Side-chain replacements in a nanobody directed at a Bacteroidales carboxypeptidase regulatory-like domain-containing protein

The binder covered a patch of strands and loops on a carboxypeptidase regulatory-like domain-containing protein from Bacteroidales, where charged side chains and exposed backbone lay beside isoleucines and tyrosines. All structures and binding outcomes described here were computed, not measured.

Target sequence: MKTSKLFTAFLAILGFQTQSCTEVEEAPDEYGCPYTTFKTNGTVQDENGNKIKGAEVNVNINVIIEREDSTGATHNDTIGQFNKASVSDKKGNYEVAMRGDGYGKFYYEVITNKDGYEPDTIRKEVQSKDLEHLKEGTWGTILKNKIDIVLKKK

Starting nanobody sequence: DVQLVESGGGLVQAGGSLGLSCAASGTIKSNSIVGWYRQAPGKQREMVATSGREHNTNYADSAKGRFTISRDNAKNTVYLQMNSLKPEDTAVYYCNYLALKSPTRGREYWGQGTQVTVSS

Modelled complex:
């Protein structure tokens, strides 16, 4: 108790919020650490606009940042890779949510599969400013990317 | 300028463990990216682990399940716990601090490195 109060006050002096995210290894999110959630959602439909149930939507996000060395030369580096899938519902809706850092360029690769349809791949490069920002509780930011998918029959 | 000094390297038998530390001479900002990279003789430097502000960590496939990065911004220190070490982990390990200049761009700082040698 005494150590926790002293540490929290120290972080507040340094401009940190009142949470102790850096010193509490388990469940820092429960104590209000800032975080970013990447939410990808949209619809899956055929070329005629019919919604497709049961399509597996795999969302891959690569986080790329430009690094500048001591000489001023730059190069790009992958600093994060996130992958998660979901399945479209009877209305053709899908949603994938995963945690990550909100810095960098985001290279989305969305791969959709359904028996009877050709696999679909969508690639998009976006930055935080290009995405919709929503709050998630007091500490969370949602970076929302709406990606609608059209599958072609084999 | 930020100076980074690694410590904790050494010689260890396969299956053993080592803990690396990286002390920074300046403030490690909470919204920065810190990491550990390694370079074996004759190979390019490769990422081992990175950590962002939200405890979001990323690991190379070769490190997943065996290595743990952590950071203590109040102490300006970055750690790498390495377990179940293999001879293939033999390399010079470098601490990296990426000071963001914008949401997509950062100035990187490197330590001098610490040798890790894993004997079979």
């Amino acid at each position: 108790m005494k150590t926790s109060k002293l540490f929290t006050a120290f972080l507040a002096i340094l401009g940190f919020q009142t949470q102790s995210c850096t010193e509490v290894e388990e469940a820092p999110d429960e104590y209000g650490c800032p975080y970013t959630t990447f939410k990808t959602n949209g619809t899956v439909q055929d070329e005629n606009g019919n919604k497709i149930k049961g399509a597996e939507v795999n969302v891959n996000i690569n986080v790329i940042i430009e690094r500048e060395d001591s000489t001023g030369a730059t190069h790009n580096d992958t600093i994060g890779q996130f992958n998660k899938a979901s399945v479209s519902d009877k209305k053709g809706n899908y949603e994938v949510a995963m945690r990550g850092d909100g810095y960098g360029k985001f290279y989305y690769e969305v791969i959709t599969n359904k028996d009877g349809y050709e696999p679909d791949t969508i690639r998009k490069e976006v930055q935080s400013k290009d995405l919709e920002h929503l709050k998630e509780g007091t500490w969370g930011t949602i970076l929302k990317n709406k990606i609608d998918i059209v599958l072609k029959k084999k | 300028d930020v100076q980074l000094v690694e410590s904790g390297g050494g010689l260890v038998q396969a299956g053993g463990s080592l803990g690396l530390s990286c002390a920074a001479s300046g403030t490690i900002k909470s919204n920065s990216i810190v990491g550990w990279y390694r370079q074996a003789p004759g190979k390019q430097r490769e990422m081992v682990a990175t950590s962002g502000r939200e405890h979001n960590t990323n690991y190379a496939d070769s490190a997943k399940g065996r290595f743990t990065i952590s950071r203590d911004n109040a102490k300006n220190t970055v750690y790498l716990q390495m377990n179940s070490l293999k001879p293939e982990d033999t390399a010079v390990y470098y601490c990296n601090y990426l000071a963001l200049k914008s949401p997509t761009r950062g100035r990187e700082y490197w330590g001098q490195g610490t040798q890790v040698t894993v004997s079979s």

Numbering was sequential along each chain, without an antibody numbering scheme. At the start, the binder's CDR3 loop paired backbone to backbone with target Glu66, Glu68 and Gly104, while CDR2 lay against target Cys21, Pro34 to Thr36, Gly100 and Tyr103. Each variant was made from, and compared with, the best design so far, called the working design. All replacements were in the binder.

The p.Arg53Gly/p.Arg107Lys/p.Glu108Asp variant was predicted to associate about as readily as the working design, which was retained. The pose shifted, and binder Gly53 in CDR2 exchanged packing against target Tyr103 for a backbone hydrogen bond. In CDR3, Lys107 gave up most of the arginine's contact with target Glu68 to Ser70. Asp108 kept the salt bridge to target Arg67, suggesting that a shorter acid could serve.

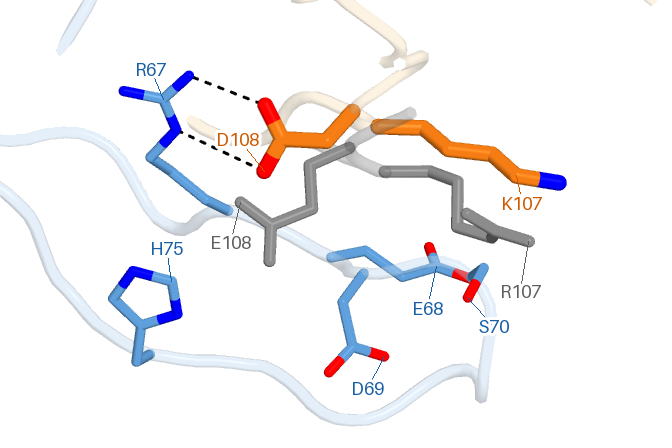
Replacements p.Glu108Asp and p.Arg107Lys near target Arg67, Glu68, Asp69 and Ser70, with old side chains gray, new ones orange and target residues blue. These views use one predicted model apiece and draw its polar contacts as dashes; some don't hold up in repeat predictions, and the text doesn't count them.

Checked in silico, p.Gly52Phe/p.Glu108Asp looked like a downgrade, and no reliable pose emerged. Binder Gly52 in CDR2 had only grazed target Asp101. Since Asp108 had been tolerated in the previous variant, the likelier cause was a bulky ring where glycine had left little room.

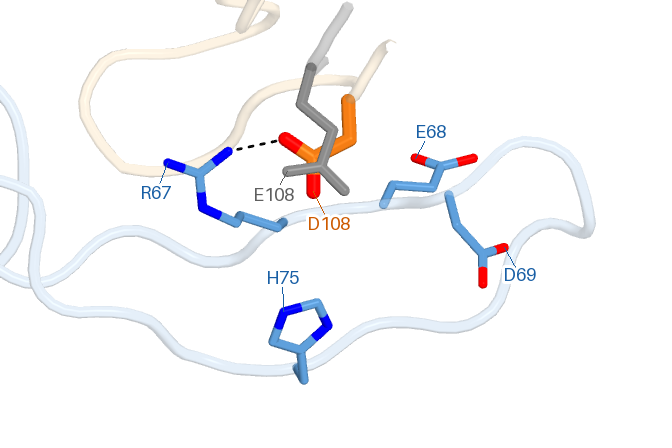
Replacement p.Glu108Asp beside target Arg67, Glu68, Asp69 and His75.

If p.Asn31Phe/p.Glu54Tyr/p.Thr104Tyr were made, binding would probably be compromised, according to the prediction. Binder Asn31 in CDR1 had lacked a steady contact, but Glu54 had hydrogen-bonded to target Thr36, and Thr104 had rested against target Gly104 and Lys105. The new rings may have crowded these sites, although the pose was too uncertain to tell.

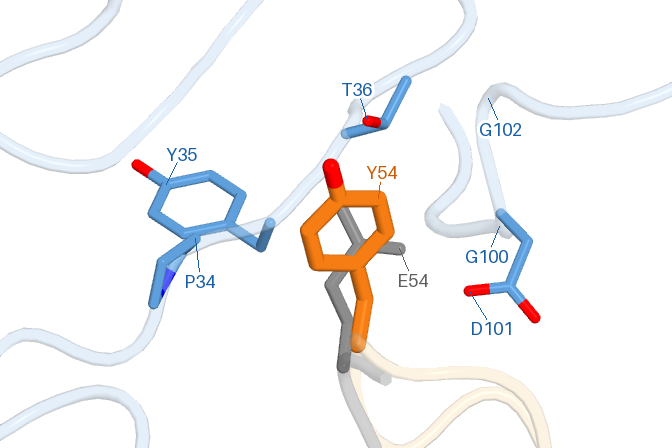
Replacement p.Glu54Tyr, overlaid on the working design's pose, near target Pro34, Tyr35, Thr36 and Asp101.

When introduced, p.Leu100Met/p.Glu108Tyr impaired predicted binding and left the binder without a dependable placement. Binder Leu100 in CDR3 had leaned on target Tyr103, and Glu108 had paired with target Arg67. Tyrosine could not supply that negative charge, a plausible cost, though the methionine may also have contributed.

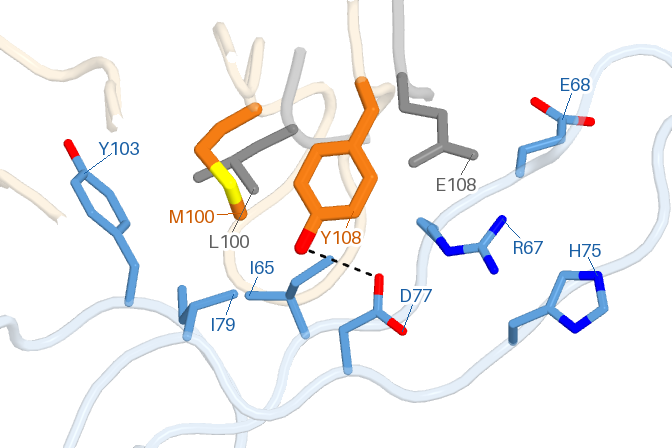
Replacements p.Glu108Tyr and p.Leu100Met among target Ile65, Arg67, Glu68 and Tyr103.

The p.Glu54Asp/p.His55Asn/p.Arg105Lys variant was expected to associate about as readily as the working design and was not adopted. In a shifted pose, binder Asp54 retained only target Tyr35, Asn55 lost the histidine's contact with target Cys21, and Lys105 touched target Glu66 without the former salt bridge. New contacts from binder Arg53 to target Pro34 and from binder Asn58 to target Gln81 may have compensated.

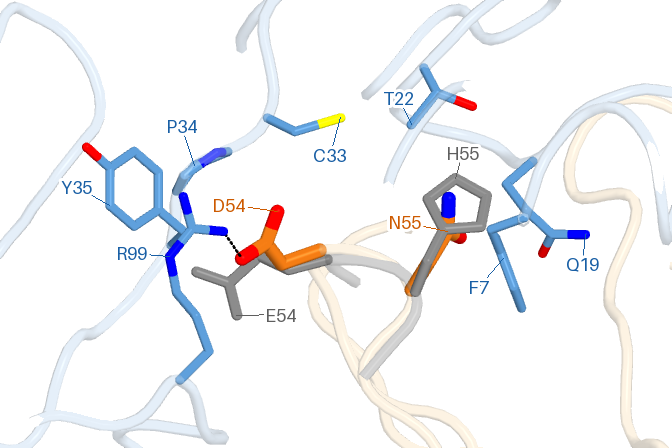
Replacements p.Glu54Asp and p.His55Asn, with the earlier binder overlaid on the new pose, near target Thr22, Cys33, Pro34 and Tyr35.

A computational check of p.Arg53Pro/p.Leu98Thr/p.Glu108Phe indicated weaker binding, with no settled pose. Binder Leu98 in CDR3 had covered target Ile65 and Arg67, and threonine offered less nonpolar surface. Phe108 removed the charge facing target Arg67, while proline constrained the CDR2 backbone near target Tyr103. Any of these could have been responsible.

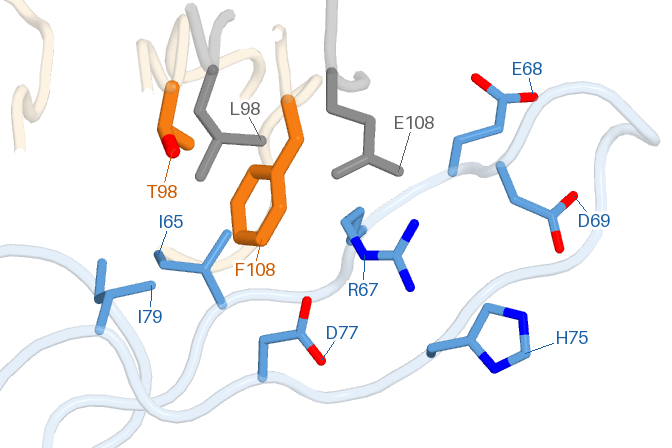
Replacements p.Glu108Phe and p.Leu98Thr near target Ile65, Arg67, Glu68 and Asp69.

Making p.His55Leu/p.Leu98Gly was predicted to compromise binding, and the complex could not be placed reliably. Binder His55 had rested on target Cys21, a contact lost earlier without net penalty. Suspicion therefore fell more on Gly98, which had no side chain to cover target Ile65 and Arg67.

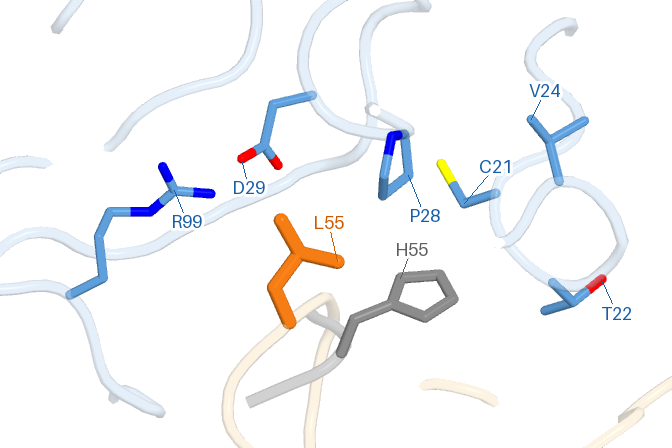
Replacement p.His55Leu, overlaid on the working design's pose, near target Cys21, Thr22 and Val24.

Once introduced, p.Arg53Lys/p.Thr104Val improved predicted binding, and this variant became the working design. The pose shifted, with binder Lys53 lying against target Tyr103 as arginine had. Val104 preserved the backbone bond to target Glu66 and extended its packing from target Gly104 and Lys105 to Gln127. Exchanging a hydroxyl for a methyl group may have suited this spot, although the two replacements were not separated.

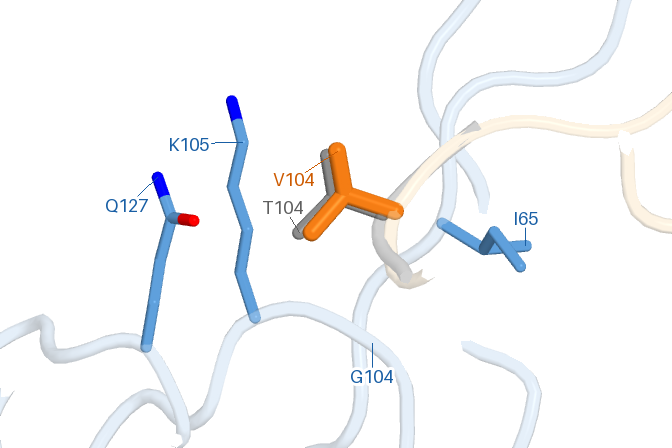
Replacement p.Thr104Val beside target Ile65, Gly104, Lys105 and Gln127.

The p.Asn56Ser/p.Gly106Glu variant was predicted to associate far less readily than the working design and had no trustworthy pose. Binder Asn56 in CDR2 had hydrogen-bonded to the backbone of target Gly100, perhaps beyond the reach of serine. Binder Gly106 had paired with the backbone of target Glu66 and Glu68, where glutamate could have added both crowding and repulsion.

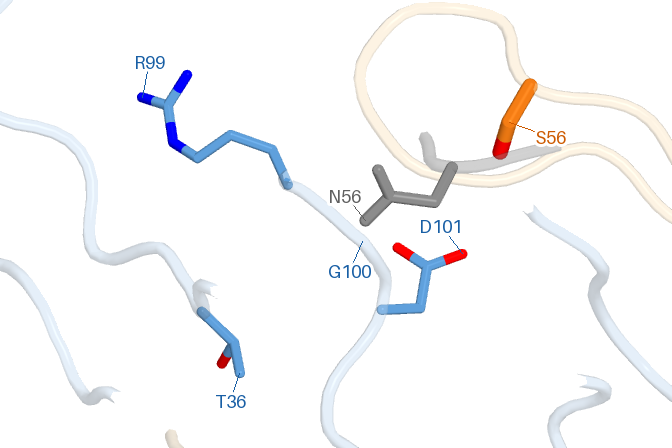
Replacement p.Asn56Ser near target Thr36, Arg99, Gly100 and Asp101.

In silico, p.Asn31Asp/p.Asn56Arg/p.Leu100Phe looked like an upgrade, and it was carried forward. Binder Arg56 exchanged the hydrogen bond to target Gly100 for a salt bridge with target Asp101. Phe100 set a larger, flat surface against target Ile65 and Tyr103, both already touched by leucine, while Asp31 still had no steady partner. The charge pair and the ring plausibly outweighed a lost hydrogen bond from binder Thr50 to target Ile79.

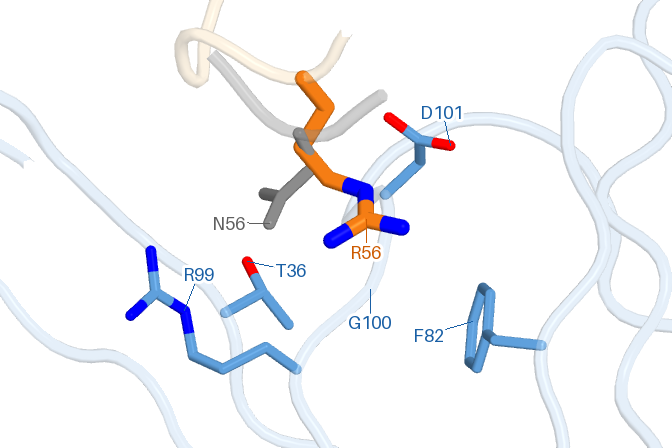
Replacement p.Asn56Arg among target Phe82, Arg99, Gly100 and Asp101.

With p.Gly52Lys/p.Leu98Gln, predicted binding was severely compromised and no credible pose remained. Lysine added bulk at binder position 52, which had just brushed target Tyr103. Glutamine put a polar amide where binder Leu98 had covered target Ile65 and Arg67. Both positions had featured in earlier unfavorable variants, so either could have mattered.

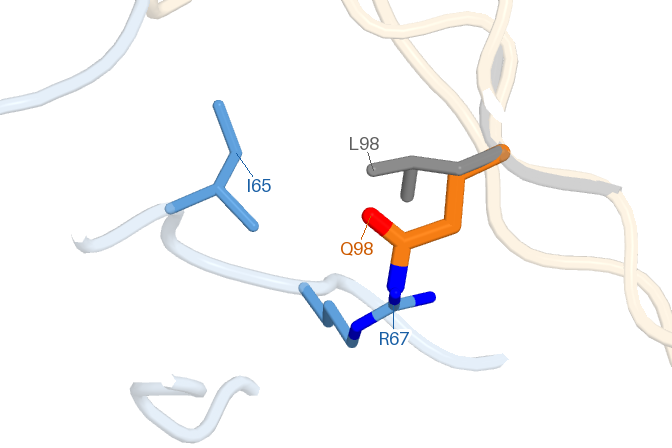
Replacement p.Leu98Gln, overlaid on the working design's pose, beside target Ile65 and Arg67.

Introducing p.Lys53Leu/p.Thr57Leu improved modelled binding and gave a new working design. Binder Leu53 stayed against the ring of target Tyr103, a reasonable partner for a nonpolar side chain, but lost lysine's backbone bond to it. Leu57 in CDR2 only skimmed target Gln19, as threonine had target Glu25. Binder Asp31 gained a hydrogen bond to target Tyr103 and binder Glu54 one to the backbone of target Thr36, while framework Tyr37 lost its bond to target Arg67. The benefit may thus have been partly indirect.

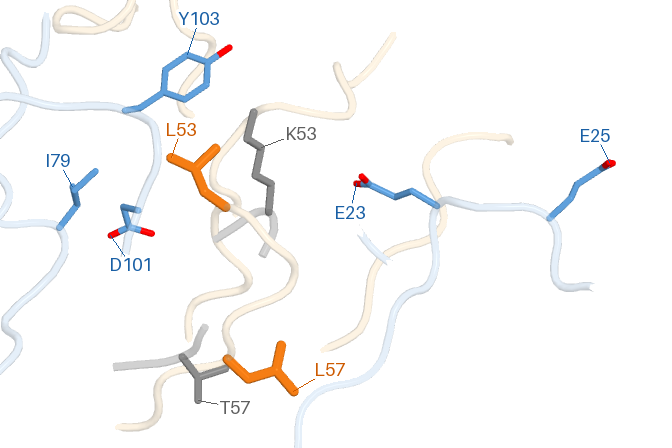
Replacements p.Lys53Leu and p.Thr57Leu with target Glu23, Glu25, Asp101 and Tyr103.

The p.His55Gln/p.Phe100Val/p.Lys101Tyr variant was expected to associate much less readily than the working design. In a shifted pose, binder Gln55 met target Thr22 in place of Cys21, Glu23 and Cys33. Val100 lost target Tyr103 and scarcely reached target Ile65, and Tyr101 reduced a salt bridge with target Glu68 to a hydrogen bond. Packing and charge pairing were therefore lost together.

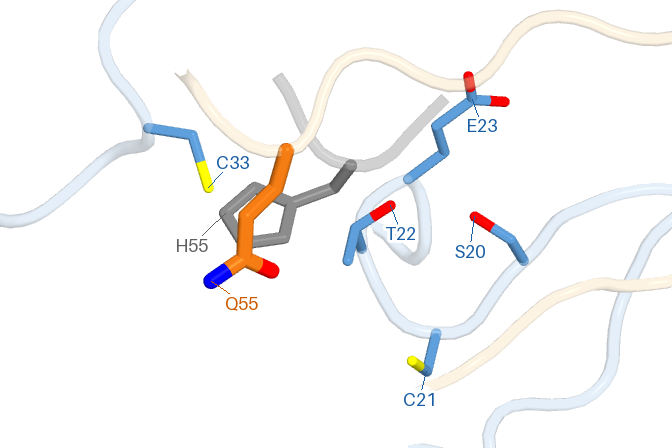
Replacement p.His55Gln near target Cys21, Thr22, Glu23 and Cys33.

Checked computationally, p.Asp31Ser/p.Phe100Ser/p.Ser102Arg looked like a major downgrade, without a reliable pose. Binder Asp31 had hydrogen-bonded to target Tyr103, Phe100 had packed against it, and Ser102 had lightly touched it. Two small serines probably left that ring poorly supported, while the arginine's role was unclear.

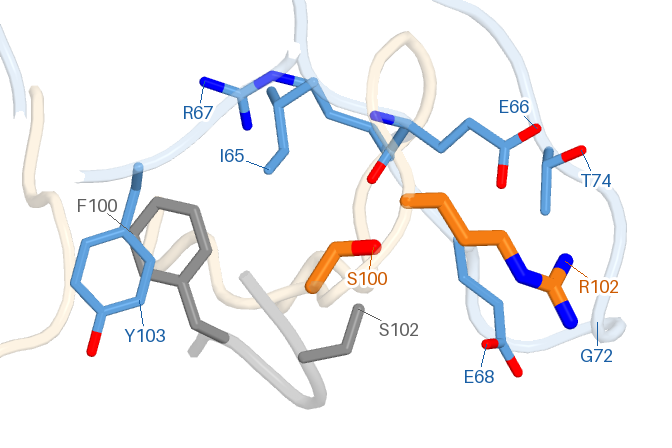
Replacements p.Ser102Arg and p.Phe100Ser, overlaid on the working design's pose, near target Ile65, Glu66, Glu68 and Tyr103.

If p.His55Gly/p.Arg107Leu were made, the model suggested, binding would be compromised. The pose shifted, binder Gly55 lost the histidine's contacts with target Cys21, Glu23 and Cys33, and Leu107 kept target Glu68 but not Ser70. Earlier changes at both positions had been tolerated, so the cost may have reflected the broader contact His55 now made or the removal of positive charge beside target Glu68.

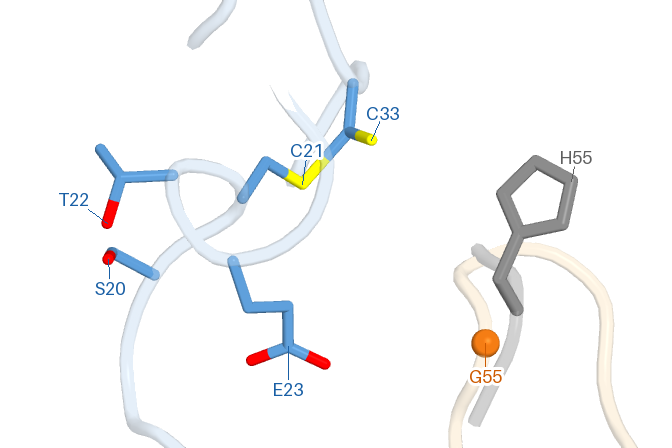
Replacement p.His55Gly near target Cys21, Thr22, Glu23 and Cys33.

When introduced, p.Phe100Met/p.Val104Met greatly impaired predicted binding and shifted the pose. Binder Met104 reproduced the valine's contacts, whereas Met100 lost target Tyr103 and hardly met target Ile65. The hydrogen bond from binder Asp31 to target Tyr103 also disappeared. This pointed to position 100, where a flexible chain apparently could not stand in for the ring.

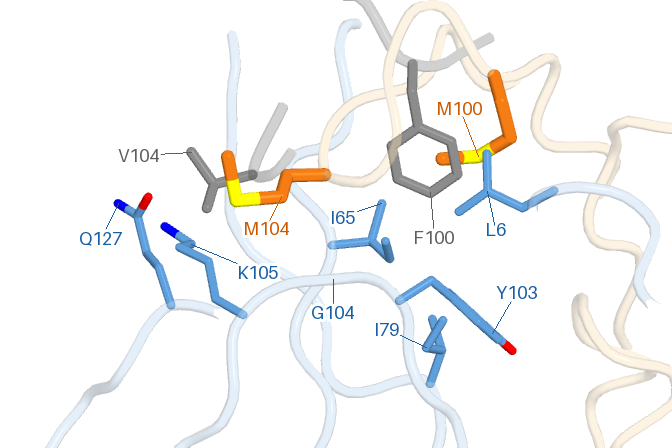
Replacements p.Val104Met and p.Phe100Met among target Ile65, Tyr103, Gly104, Lys105 and Gln127.

The best design overall was p.Asn31Asp/p.Arg53Leu/p.Asn56Arg/p.Thr57Leu/p.Leu100Phe/p.Thr104Val. It was predicted to bind far better than the starting nanobody, with moderate confidence in its interface.

Final sequence: DVQLVESGGGLVQAGGSLGLSCAASGTIKSDSIVGWYRQAPGKQREMVATSGLEHRLNYADSAKGRFTISRDNAKNTVYLQMNSLKPEDTAVYYCNYLAFKSPVRGREYWGQGTQVTVSS

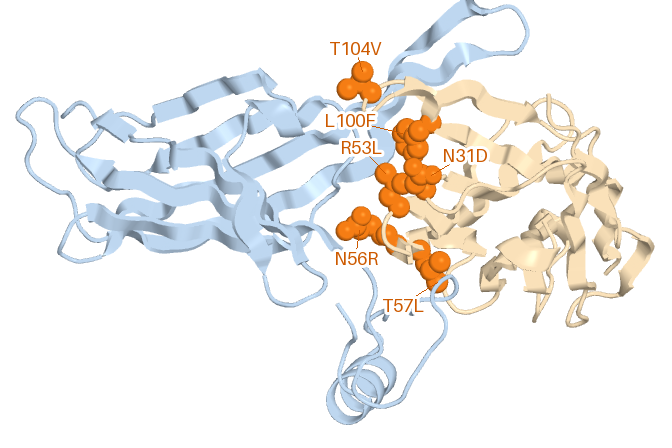
The whole final complex, with the target pale blue, the binder pale orange and side chains that differ from the start shown as orange spheres.

Because replacements were always combined, preferences at single positions remained inferences. The predictions favored enclosing target Tyr103 with an aromatic ring at binder position 100, which also reached target Ile65, supported by leucine at 53 and a hydrogen-bonding aspartate at 31. They favored backbone pairing of CDR3 with target Glu66, Glu68 and Gly104, with a compact valine at binder position 104 and glycine at 106. Around these, the preferred binder side chains were Leu98 and an acid at 108 against target Arg67, bases at 101, 105 and 107 near target Glu66 and Glu68, Arg56 opposite target Asp101, Glu54 by target Thr36 and Arg99, and His55 against target Cys21 and Cys33. The predictions disfavored variants that added bulk at binder positions 52 or 106, made 98 smaller or polar, put a small or flexible side chain at 100, or replaced the acid at 108 with an aromatic ring.